The target is a putative quinol monooxygenase from Microbacteriaceae, and the sequence used may be only one domain of it.

Target sequence: MTYLLINKLTTQPGKRDEVTQILLTSGAAFDDQEACLMSLVSHDTNEDDVVWVQDVWTDRAAHERAMADPRMQEYVRAAIPLLAGMPEQHEIVVAGGKIPFDLG

Starting binder, a nanobody (VHH) numbered sequentially along the chain: DVQLVESGGGVVQPGGSLRLSCVASGYTGDISFMGWYRQAPGKEREKVAHIADDGYTEYADSAKGRFTISRDESKNTVYLQMNSLRPEDTAAYYCRADELLRWKHYWGQGTLVTVSS

Modelled complex:
């Protein structure tokens, strides 16, 4: 099943741009990951310390393998001291829509 | 895994003070955040305060100015200094630790705080 993961990251004051750069750099480092169909890093329009990350994956196991990759873990480890708390994560299944990928 | 043991709860009069302690044991090197939550009878558990590994702190609005979270140098013990206590602070207080890298969290068993005459 095609999964959408929505993460809300709250950064420490003044750290949003640094976290954004880590997220974008990690995305570029895994650009040829076929199981990740889409990845968006977005800034909240109302809260200066909030970053939204939306990833679409072909399956949960592929996402789990990517998060276990030591290279990805180094990016996560670099971001942790810039965060104000644990991210909020929502896992949902894509039912359809106007999308740049096939649902299978 | 991580085990958390709280202490320091008790009965205190309004305006009084208590200091809660939470001792972490096991593998604590991956803990990103530690903090305190509370649950009054009939209410949902709510965050009171937490402290990041680098010392950054956050407080619930109800705790600001009255409560202080801190950590010892070993980072195995977290404290909640509670001053100017009110009857509405009566609750079970739970220590929580978060391990972001593995997406895990841990809870203590709780310590009871009662504010009454």
């Amino acid at each position: 099943m095609t999964y959408l993961l929505i993460n809300k990251l709250t950064t420490q004051p003044g750290k949003r741009d640094e976290v954004t750069q880590i997220l974008l750099t990690s995305g570029a480092a895994f650009d040829d990951q076929e199981a990740c169909l889409m990845s968006l890093v977005s800034h909240d329009t109302n809260e200066d310390d909030v970053v939204w990350v939306q990833d679409v994956w072909t399956d949960r196991a592929a996402h789990e393998r990517a998060m276990a990759d030591p290279r990805m873990q180094e990016y996560v480890r670099a971001a942790i001291p810039l965060l104000a708390g644990m991210p909020e994560q929502h896992e949902i299944v894509v039912a359809g829509g106007k999308i740049p990928f096939d649902l299978g | 895994d991580v085990q958390l043991v709280e202490s320091g709860g008790g009965v205190v009069q309004p305006g009084g003070s208590l200091r809660l302690s939470c001792v972490a044991s096991g593998y604590t090197g991956d803990i990103s955040f530690m903090g305190w939550y509370r649950q009054a009878p009939g209410k949902e558990r709510e965050k009171v305060a937490h402290i990041a590994d680098d010392g950054y702190t956050e407080y619930a609005d109800s705790a600001k100015g009255r409560f202080t979270i801190s950590r010892d140098e070993s980072k195995n013990t977290v404290y909640l200094q509670m001053n100017s206590l009110r009857p509405e602070d009566t609750a079970a207080y739970y220590c929580r630790a978060d391990e972001l890298l593995r997406w895990k969290h841990y809870w203590g068993q709780g310590t009871l705080v009662t504010v009454s005459s």

Every structure here is a computer model, and every shift in binding is a prediction, not a laboratory measurement.

## Candidate 1: D98N + L101F

Both replacements sit in CDR3 of the binder: Asp98 becomes Asn, and Leu101 becomes Phe. The D98N + L101F variant is predicted to engage the target far less strongly than the baseline, which here is the starting design. In the baseline, Asp98 rests against the target's Met86, while Leu101 lies on the helix residues Gln73 and Val76. With both changes made, the model no longer settles on a reliable placement, so there are no new contacts to read. One replacement removes a negative charge and the other adds bulk, and this pair alone can't say which matters more. The baseline stays as it is.

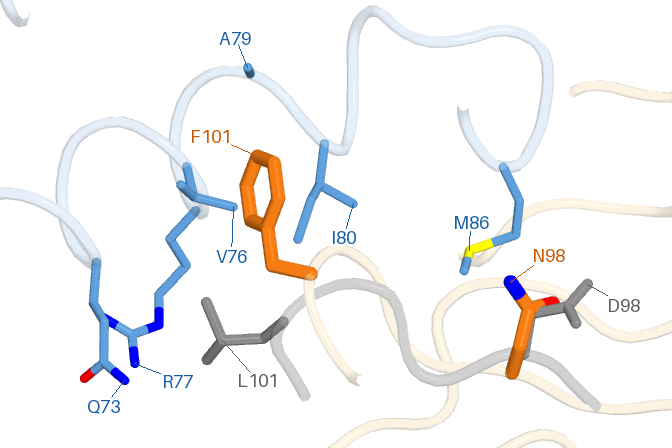
D98N + L101F laid onto the earlier design's pose, with target residues including Gln73, Val76 and Met86; old side chains are gray, new ones orange and the target's residues blue. Each close-up shows one of several predicted models, with close polar atoms joined by dashes; the discussion ignores those that don't recur across predictions.

## Candidate 2: W103G

Trp103, also in CDR3, gives way to Gly, the smallest residue of all. Under W103G, predicted binding to the target is far worse. The baseline Trp covers three target residues: Met86 and Pro87 in a loop, and Gln89 in the neighboring strand. The model finds no dependable position for the Gly version. The likely reason is simple: glycine has no side chain, so the broad aromatic surface that covered those residues is gone. Trp103 stays.

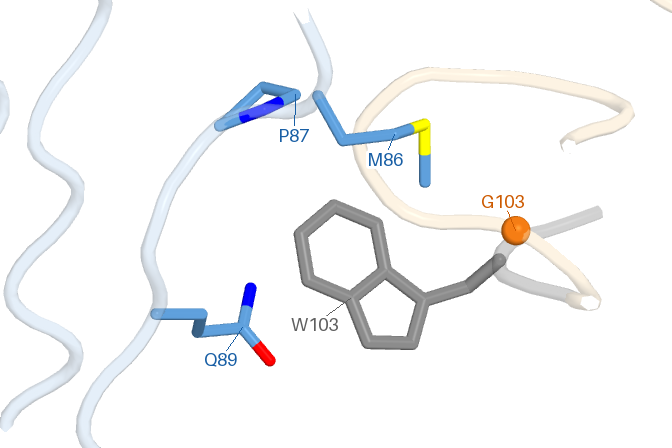
W103G laid onto the earlier design's pose, with the target's Met86, Pro87 and Gln89.

## Candidate 3: L101E

Back at position 101, this time a single replacement turns the greasy Leu into a negatively charged Glu. Here's the takeaway for L101E: predicted binding deteriorates badly. Leu101 in the baseline sits against the target's Gln73 and Val76, and the modelled Glu version has no trustworthy pose to compare it with. A plausible explanation is that a charged side chain is a poor partner for the hydrophobic Val76. The baseline keeps Leu101.

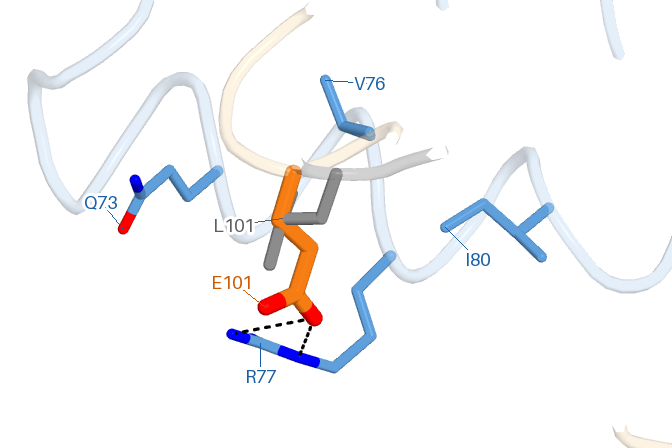
L101E in a close-up with the target's Gln73, Val76, Arg77 and Ile80.

## Candidate 4: L101V

The same position now takes Val, which is still hydrophobic but slightly smaller than Leu. What L101V does to binding, according to the prediction, is strengthen it. Val101 keeps the contacts with the target's Gln73 and Val76 and adds one with Arg77. Nearby, the binder's Ser32 now meets Ile80, and Leu100 reaches Val76. The smaller side chain may let the surrounding residues sit closer to the helix while preserving the hydrophobic character of the spot. L101V is carried forward into the new baseline.

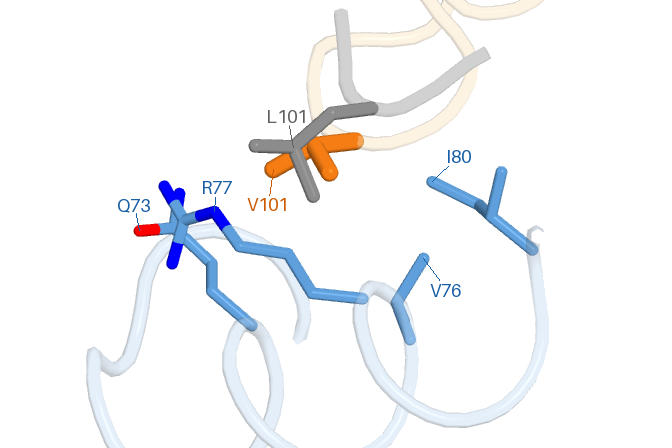
L101V in a close-up with the target's Gln73, Val76, Arg77 and Ile80.

## Candidate 5: Y56L

Tyr56 in CDR2 is replaced by Leu, trading an aromatic ring for a smaller, branched hydrophobic chain. Following Y56L, the binder is expected to bind the target far more weakly. In the baseline, Tyr56 lies across the target's Gln12, Pro13 and Ala84, bridging two separate loops. The Leu version leaves the model without a convincing arrangement. Leu is hydrophobic too, so the loss probably reflects the missing aromatic ring or its size rather than greasiness. Tyr56 remains in the baseline.

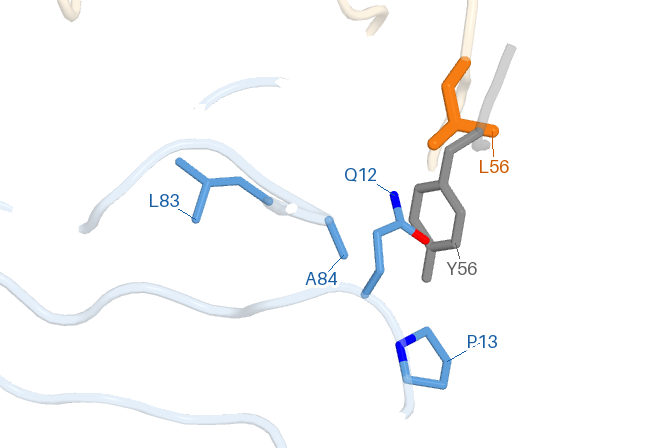
Y56L in a close-up with the target's Gln12, Pro13, Leu83 and Ala84.

## Candidate 6: G55D

Next door in CDR2, Gly55 becomes Asp, gaining a side chain and a negative charge. Carrying G55D, the binder forms an interaction with the target that is predicted to be stronger than the baseline's. Yet neither Gly55 nor Asp55 holds a steady contact with the target, and the binder's Phe33 even loses its contact with Ala84. The contacts don't explain this gain, so it is best treated as an observation without a known cause. G55D joins L101V in the baseline.

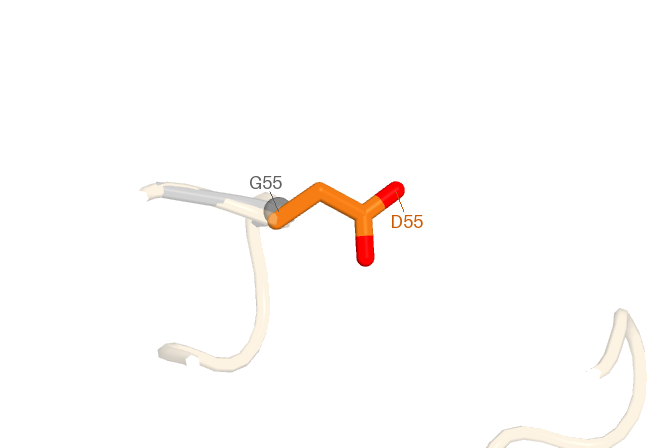
G55D in a close-up, with no target residue close enough to be drawn.

## Candidate 7: L100F + H105F

Two CDR3 residues become Phe: Leu100 and His105. The L100F + H105F variant is predicted to engage the target far less strongly than the baseline does. Baseline Leu100 is well buried among the target's Val76, Ile80, Met86 and Pro87, whereas His105 only grazes Met86. With both Phe residues in place, no pose emerges that can be relied on. The added aromatic bulk may be hard to fit, but the pair doesn't show which position is responsible. Leu100 and His105 are kept.

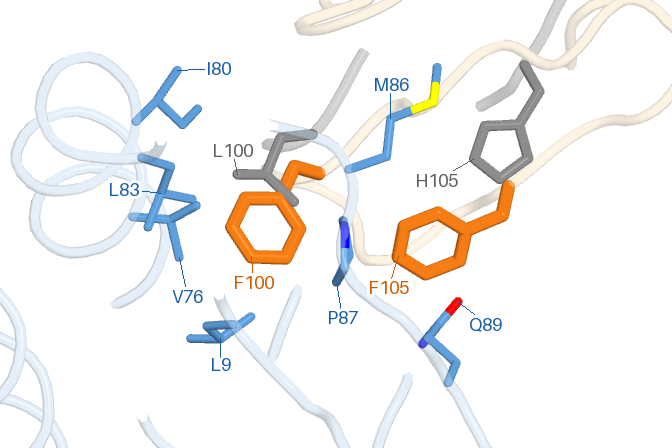
L100F + H105F in a close-up with target residues including Val76, Ile80, Met86 and Pro87.

## Candidate 8: L100F + V101T

Phe at position 100 now comes with Thr at 101, a residue shaped much like Val but more polar. Under L100F + V101T, modelled binding is far worse. The contacts look respectable: Phe100 keeps all of Leu100's partners and adds the target's Leu83, while Thr101 touches Arg77 and forms a hydrogen bond to Gln73 through its own backbone. Still, the binder's Ser32 loses Ile80, even as Phe33 regains Ala84. Thr's polarity may suit this spot less than Val's hydrophobic surface, though the two changes can't be separated. Neither is adopted.

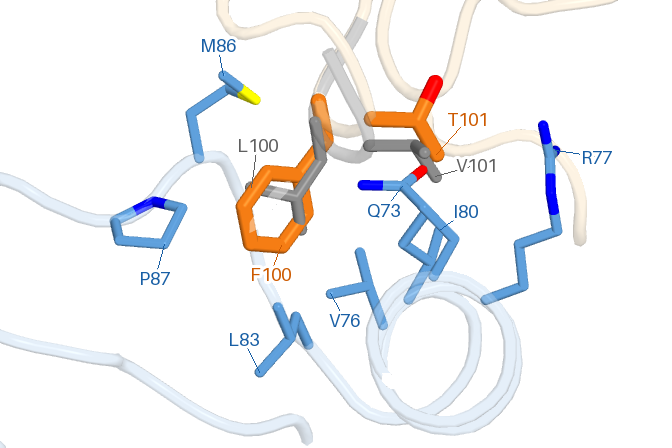
L100F + V101T in a close-up with target residues including Gln73, Arg77, Leu83 and Met86.

## Candidate 9: Y56L + E58Y

In CDR2, Tyr56 becomes Leu while Glu58 becomes Tyr, so an aromatic ring leaves one position and appears two residues along. Here's the takeaway for Y56L + E58Y: binding is predicted to fall sharply. Baseline Tyr56 covers the target's Gln12, Pro13 and Ala84, and Glu58 makes only slight contact with Ala84. The altered pair gives no pose worth interpreting. Since Y56L alone fares just as badly, the ring at 58 evidently doesn't make up for the one lost at 56. The baseline is unchanged.

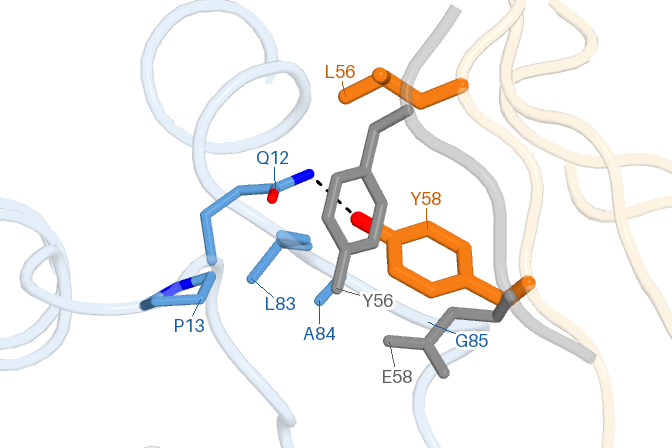
Y56L + E58Y in a close-up with target residues including Gln12, Pro13 and Ala84.

## Candidate 10: D98G

Here Asp98 in CDR3 is replaced alone, by Gly. What D98G does to binding, on the computed ranking, is weaken it severely. Asp98 rests against the target's Met86, and Gly98 keeps only a trace of that contact. The binder's His50 picks up packing against Ala84, which evidently doesn't compensate. Gly lacks both the side chain and the negative charge of Asp, and losing either could plausibly hurt. Asp98 stays in the baseline.

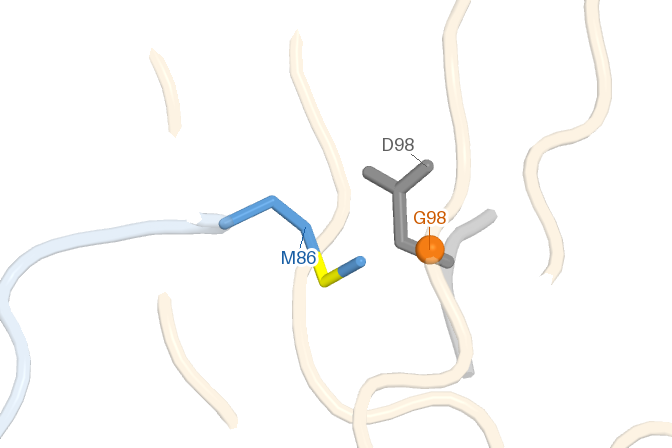
D98G in a close-up with the target's Met86.

## Candidate 11: Y56F

Position 56 gets a subtler replacement: Phe keeps Tyr's aromatic ring and drops only the hydroxyl group. Following Y56F, the binder is predicted to bind the target about as strongly as before. Phe56 touches the same three target residues as Tyr56: Gln12, Pro13 and Ala84. The natural inference is that the ring does the work here and the hydroxyl adds little. With no clear gain, the baseline keeps Tyr56.

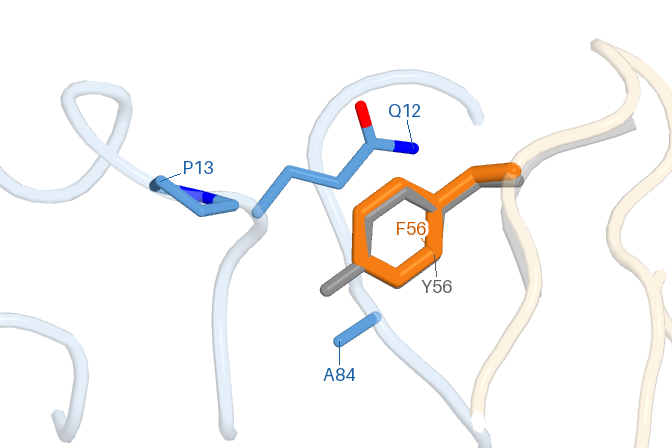
Y56F in a close-up with the target's Gln12, Pro13 and Ala84.

## Candidate 12: S32Q

Ser32, in CDR1, becomes Gln, which is also polar but considerably longer. Carrying S32Q, the binder forms an interaction with the target that is predicted to be far weaker than the baseline's. Gln32 still touches the target's Ile80, just as Ser32 does, but the binder's Leu100 loses its contact with Val76. The longer side chain may crowd this part of the interface and disturb its neighbor. Ser32 is retained.

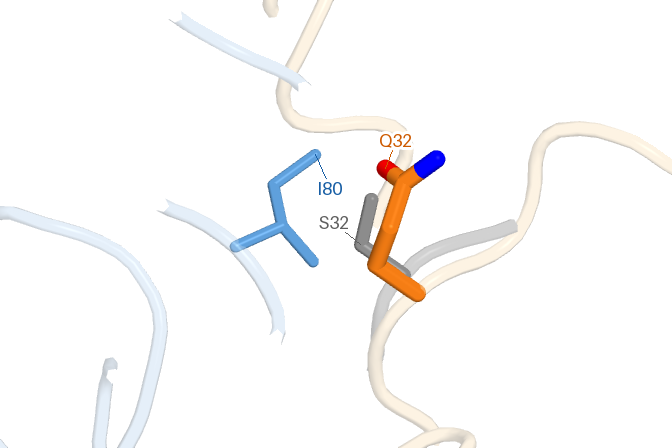
S32Q in a close-up with the target's Ile80.

## Candidate 13: S32N

The same Ser now becomes Asn, shorter than Gln but still larger than Ser. The S32N variant is predicted to engage the target less strongly than the baseline does, by a plain margin. Asn32 keeps the contact with the target's Ile80, while the binder's Val101 lets go of Arg77. As with Gln, extra polar bulk may be the problem, since the direct contact itself survives. The baseline holds on to Ser32.

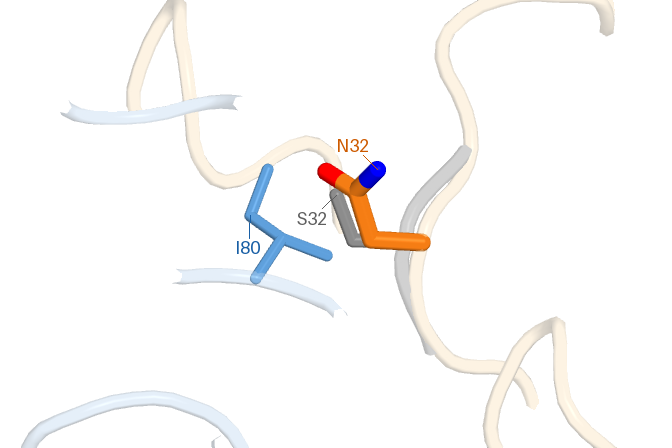
S32N in a close-up with the target's Ile80.

## Candidate 14: E58M + L100F

Glu58 in CDR2 becomes Met, and Leu100 in CDR3 becomes Phe. Under E58M + L100F, predicted binding to the target is worse. On contacts alone that is surprising: Met58 packs firmly against the target's Ala84, which Glu58 hardly reaches, and Phe100 adds Leu83 to Leu100's existing partners. More contact isn't the same as better binding, and nothing in the contacts accounts for the drop. Both replacements are set aside.

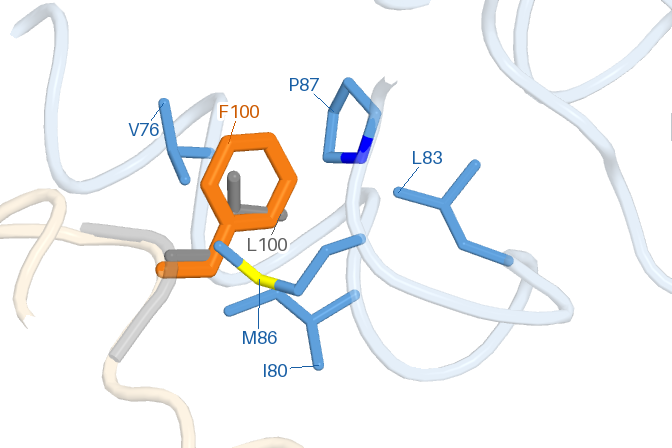
L100F, from the E58M + L100F candidate, in a close-up with target residues including Val76, Ile80, Leu83 and Met86.

## Candidate 15: Y56F + L100M

Phe returns at position 56, joined by Met at position 100, a flexible hydrophobic residue in place of Leu. Here's the takeaway for Y56F + L100M: predicted binding holds roughly steady. Phe56 keeps the target's Gln12, Pro13 and Ala84, and Met100 keeps Val76, Ile80, Met86 and Pro87 while adding Leu83. Both replacements preserve the hydrophobic character of their positions, which may be why little changes. The baseline keeps Tyr56 and Leu100.

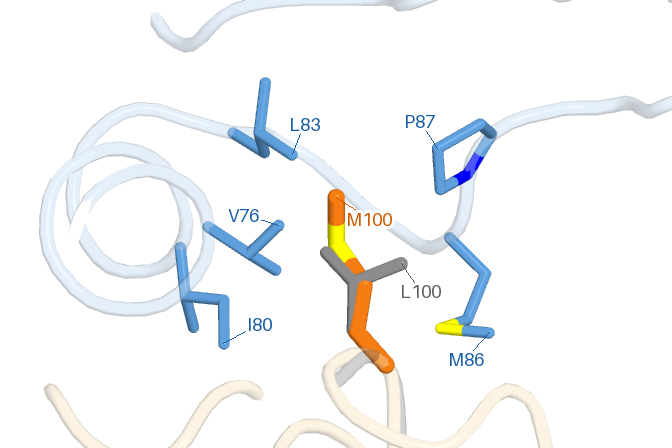
L100M, from the Y56F + L100M candidate, in a close-up with target residues including Val76, Ile80, Leu83 and Met86.

## Candidate 16: D54R + K104E

Two charges are reversed: Asp54 in CDR2 becomes Arg, and Lys104 in CDR3 becomes Glu. What D54R + K104E does to binding, the model suggests, is strengthen it. Asp54 had a hydrogen bond to the target's Gln12. Arg54 gives that up and sits near Lys15, another positive charge, which would not normally help. Meanwhile the binder's Asp53 forms a backbone hydrogen bond to Gln12 and packs against Pro81, and Phe33 gains Leu83. Residue 104 has no steady target contact before or after. The new neighboring contacts may contribute, but credit can't be divided between the two replacements. Both enter the baseline.

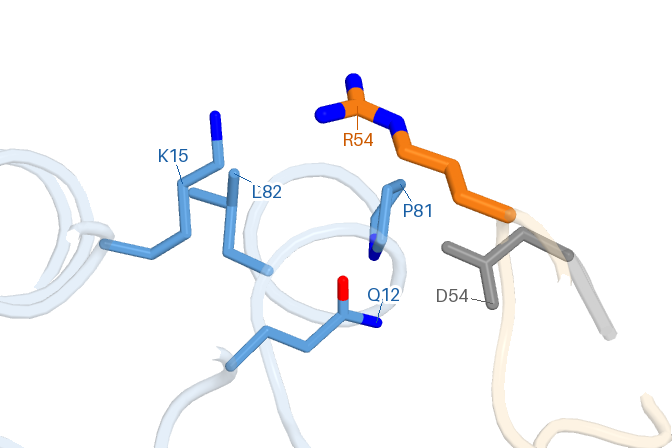
D54R, from the D54R + K104E candidate, in a close-up with the target's Gln12, Lys15, Pro81 and Leu82.

## The best design

The overall best is this last candidate, which carries L101V, G55D, D54R and K104E. It is predicted to bind far more strongly than the starting design.

Final binder sequence: DVQLVESGGGVVQPGGSLRLSCVASGYTGDISFMGWYRQAPGKEREKVAHIADRDYTEYADSAKGRFTISRDESKNTVYLQMNSLRPEDTAAYYCRADELVRWEHYWGQGTLVTVSS

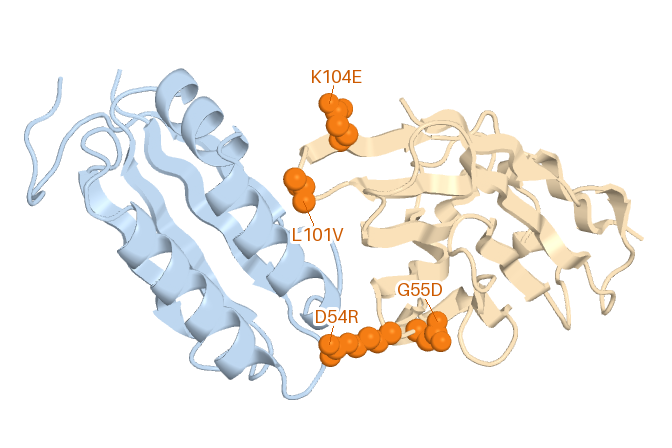
The whole final complex, with the target in pale blue, the binder in pale orange and the side chains that differ from the start as orange spheres.

## What this target wants from a binder

The predictions favor a largely hydrophobic CDR3 against the target's helix and the loop after it. Position 101 wants a modest hydrophobic side chain: Val beats Leu, Glu fails, and Phe and Thr fail in combinations that leave their own share unclear. Position 100 suits Leu, and Met appears tolerated. Phe there is best avoided, though it was only tried alongside other changes. Trp103 should keep its broad aromatic surface, and Asp98 should not be cut back to Gly.

In CDR2, position 56 needs an aromatic ring, Tyr or Phe, to cover Gln12, Pro13 and Ala84; Leu is a poor substitute. In CDR1, position 32 favors small Ser over the bulkier Asn and Gln. Phe33 and His50 also touch the target around Ala84, but neither was varied, so their preferences remain untested.

Some gains come without a clear mechanism. Asp55 helps without touching the target, and Arg54 and Glu104 help as a pair despite Arg54's closeness to Lys15. The wider caution is that added contacts don't guarantee stronger predicted binding, as the Phe100 combinations show.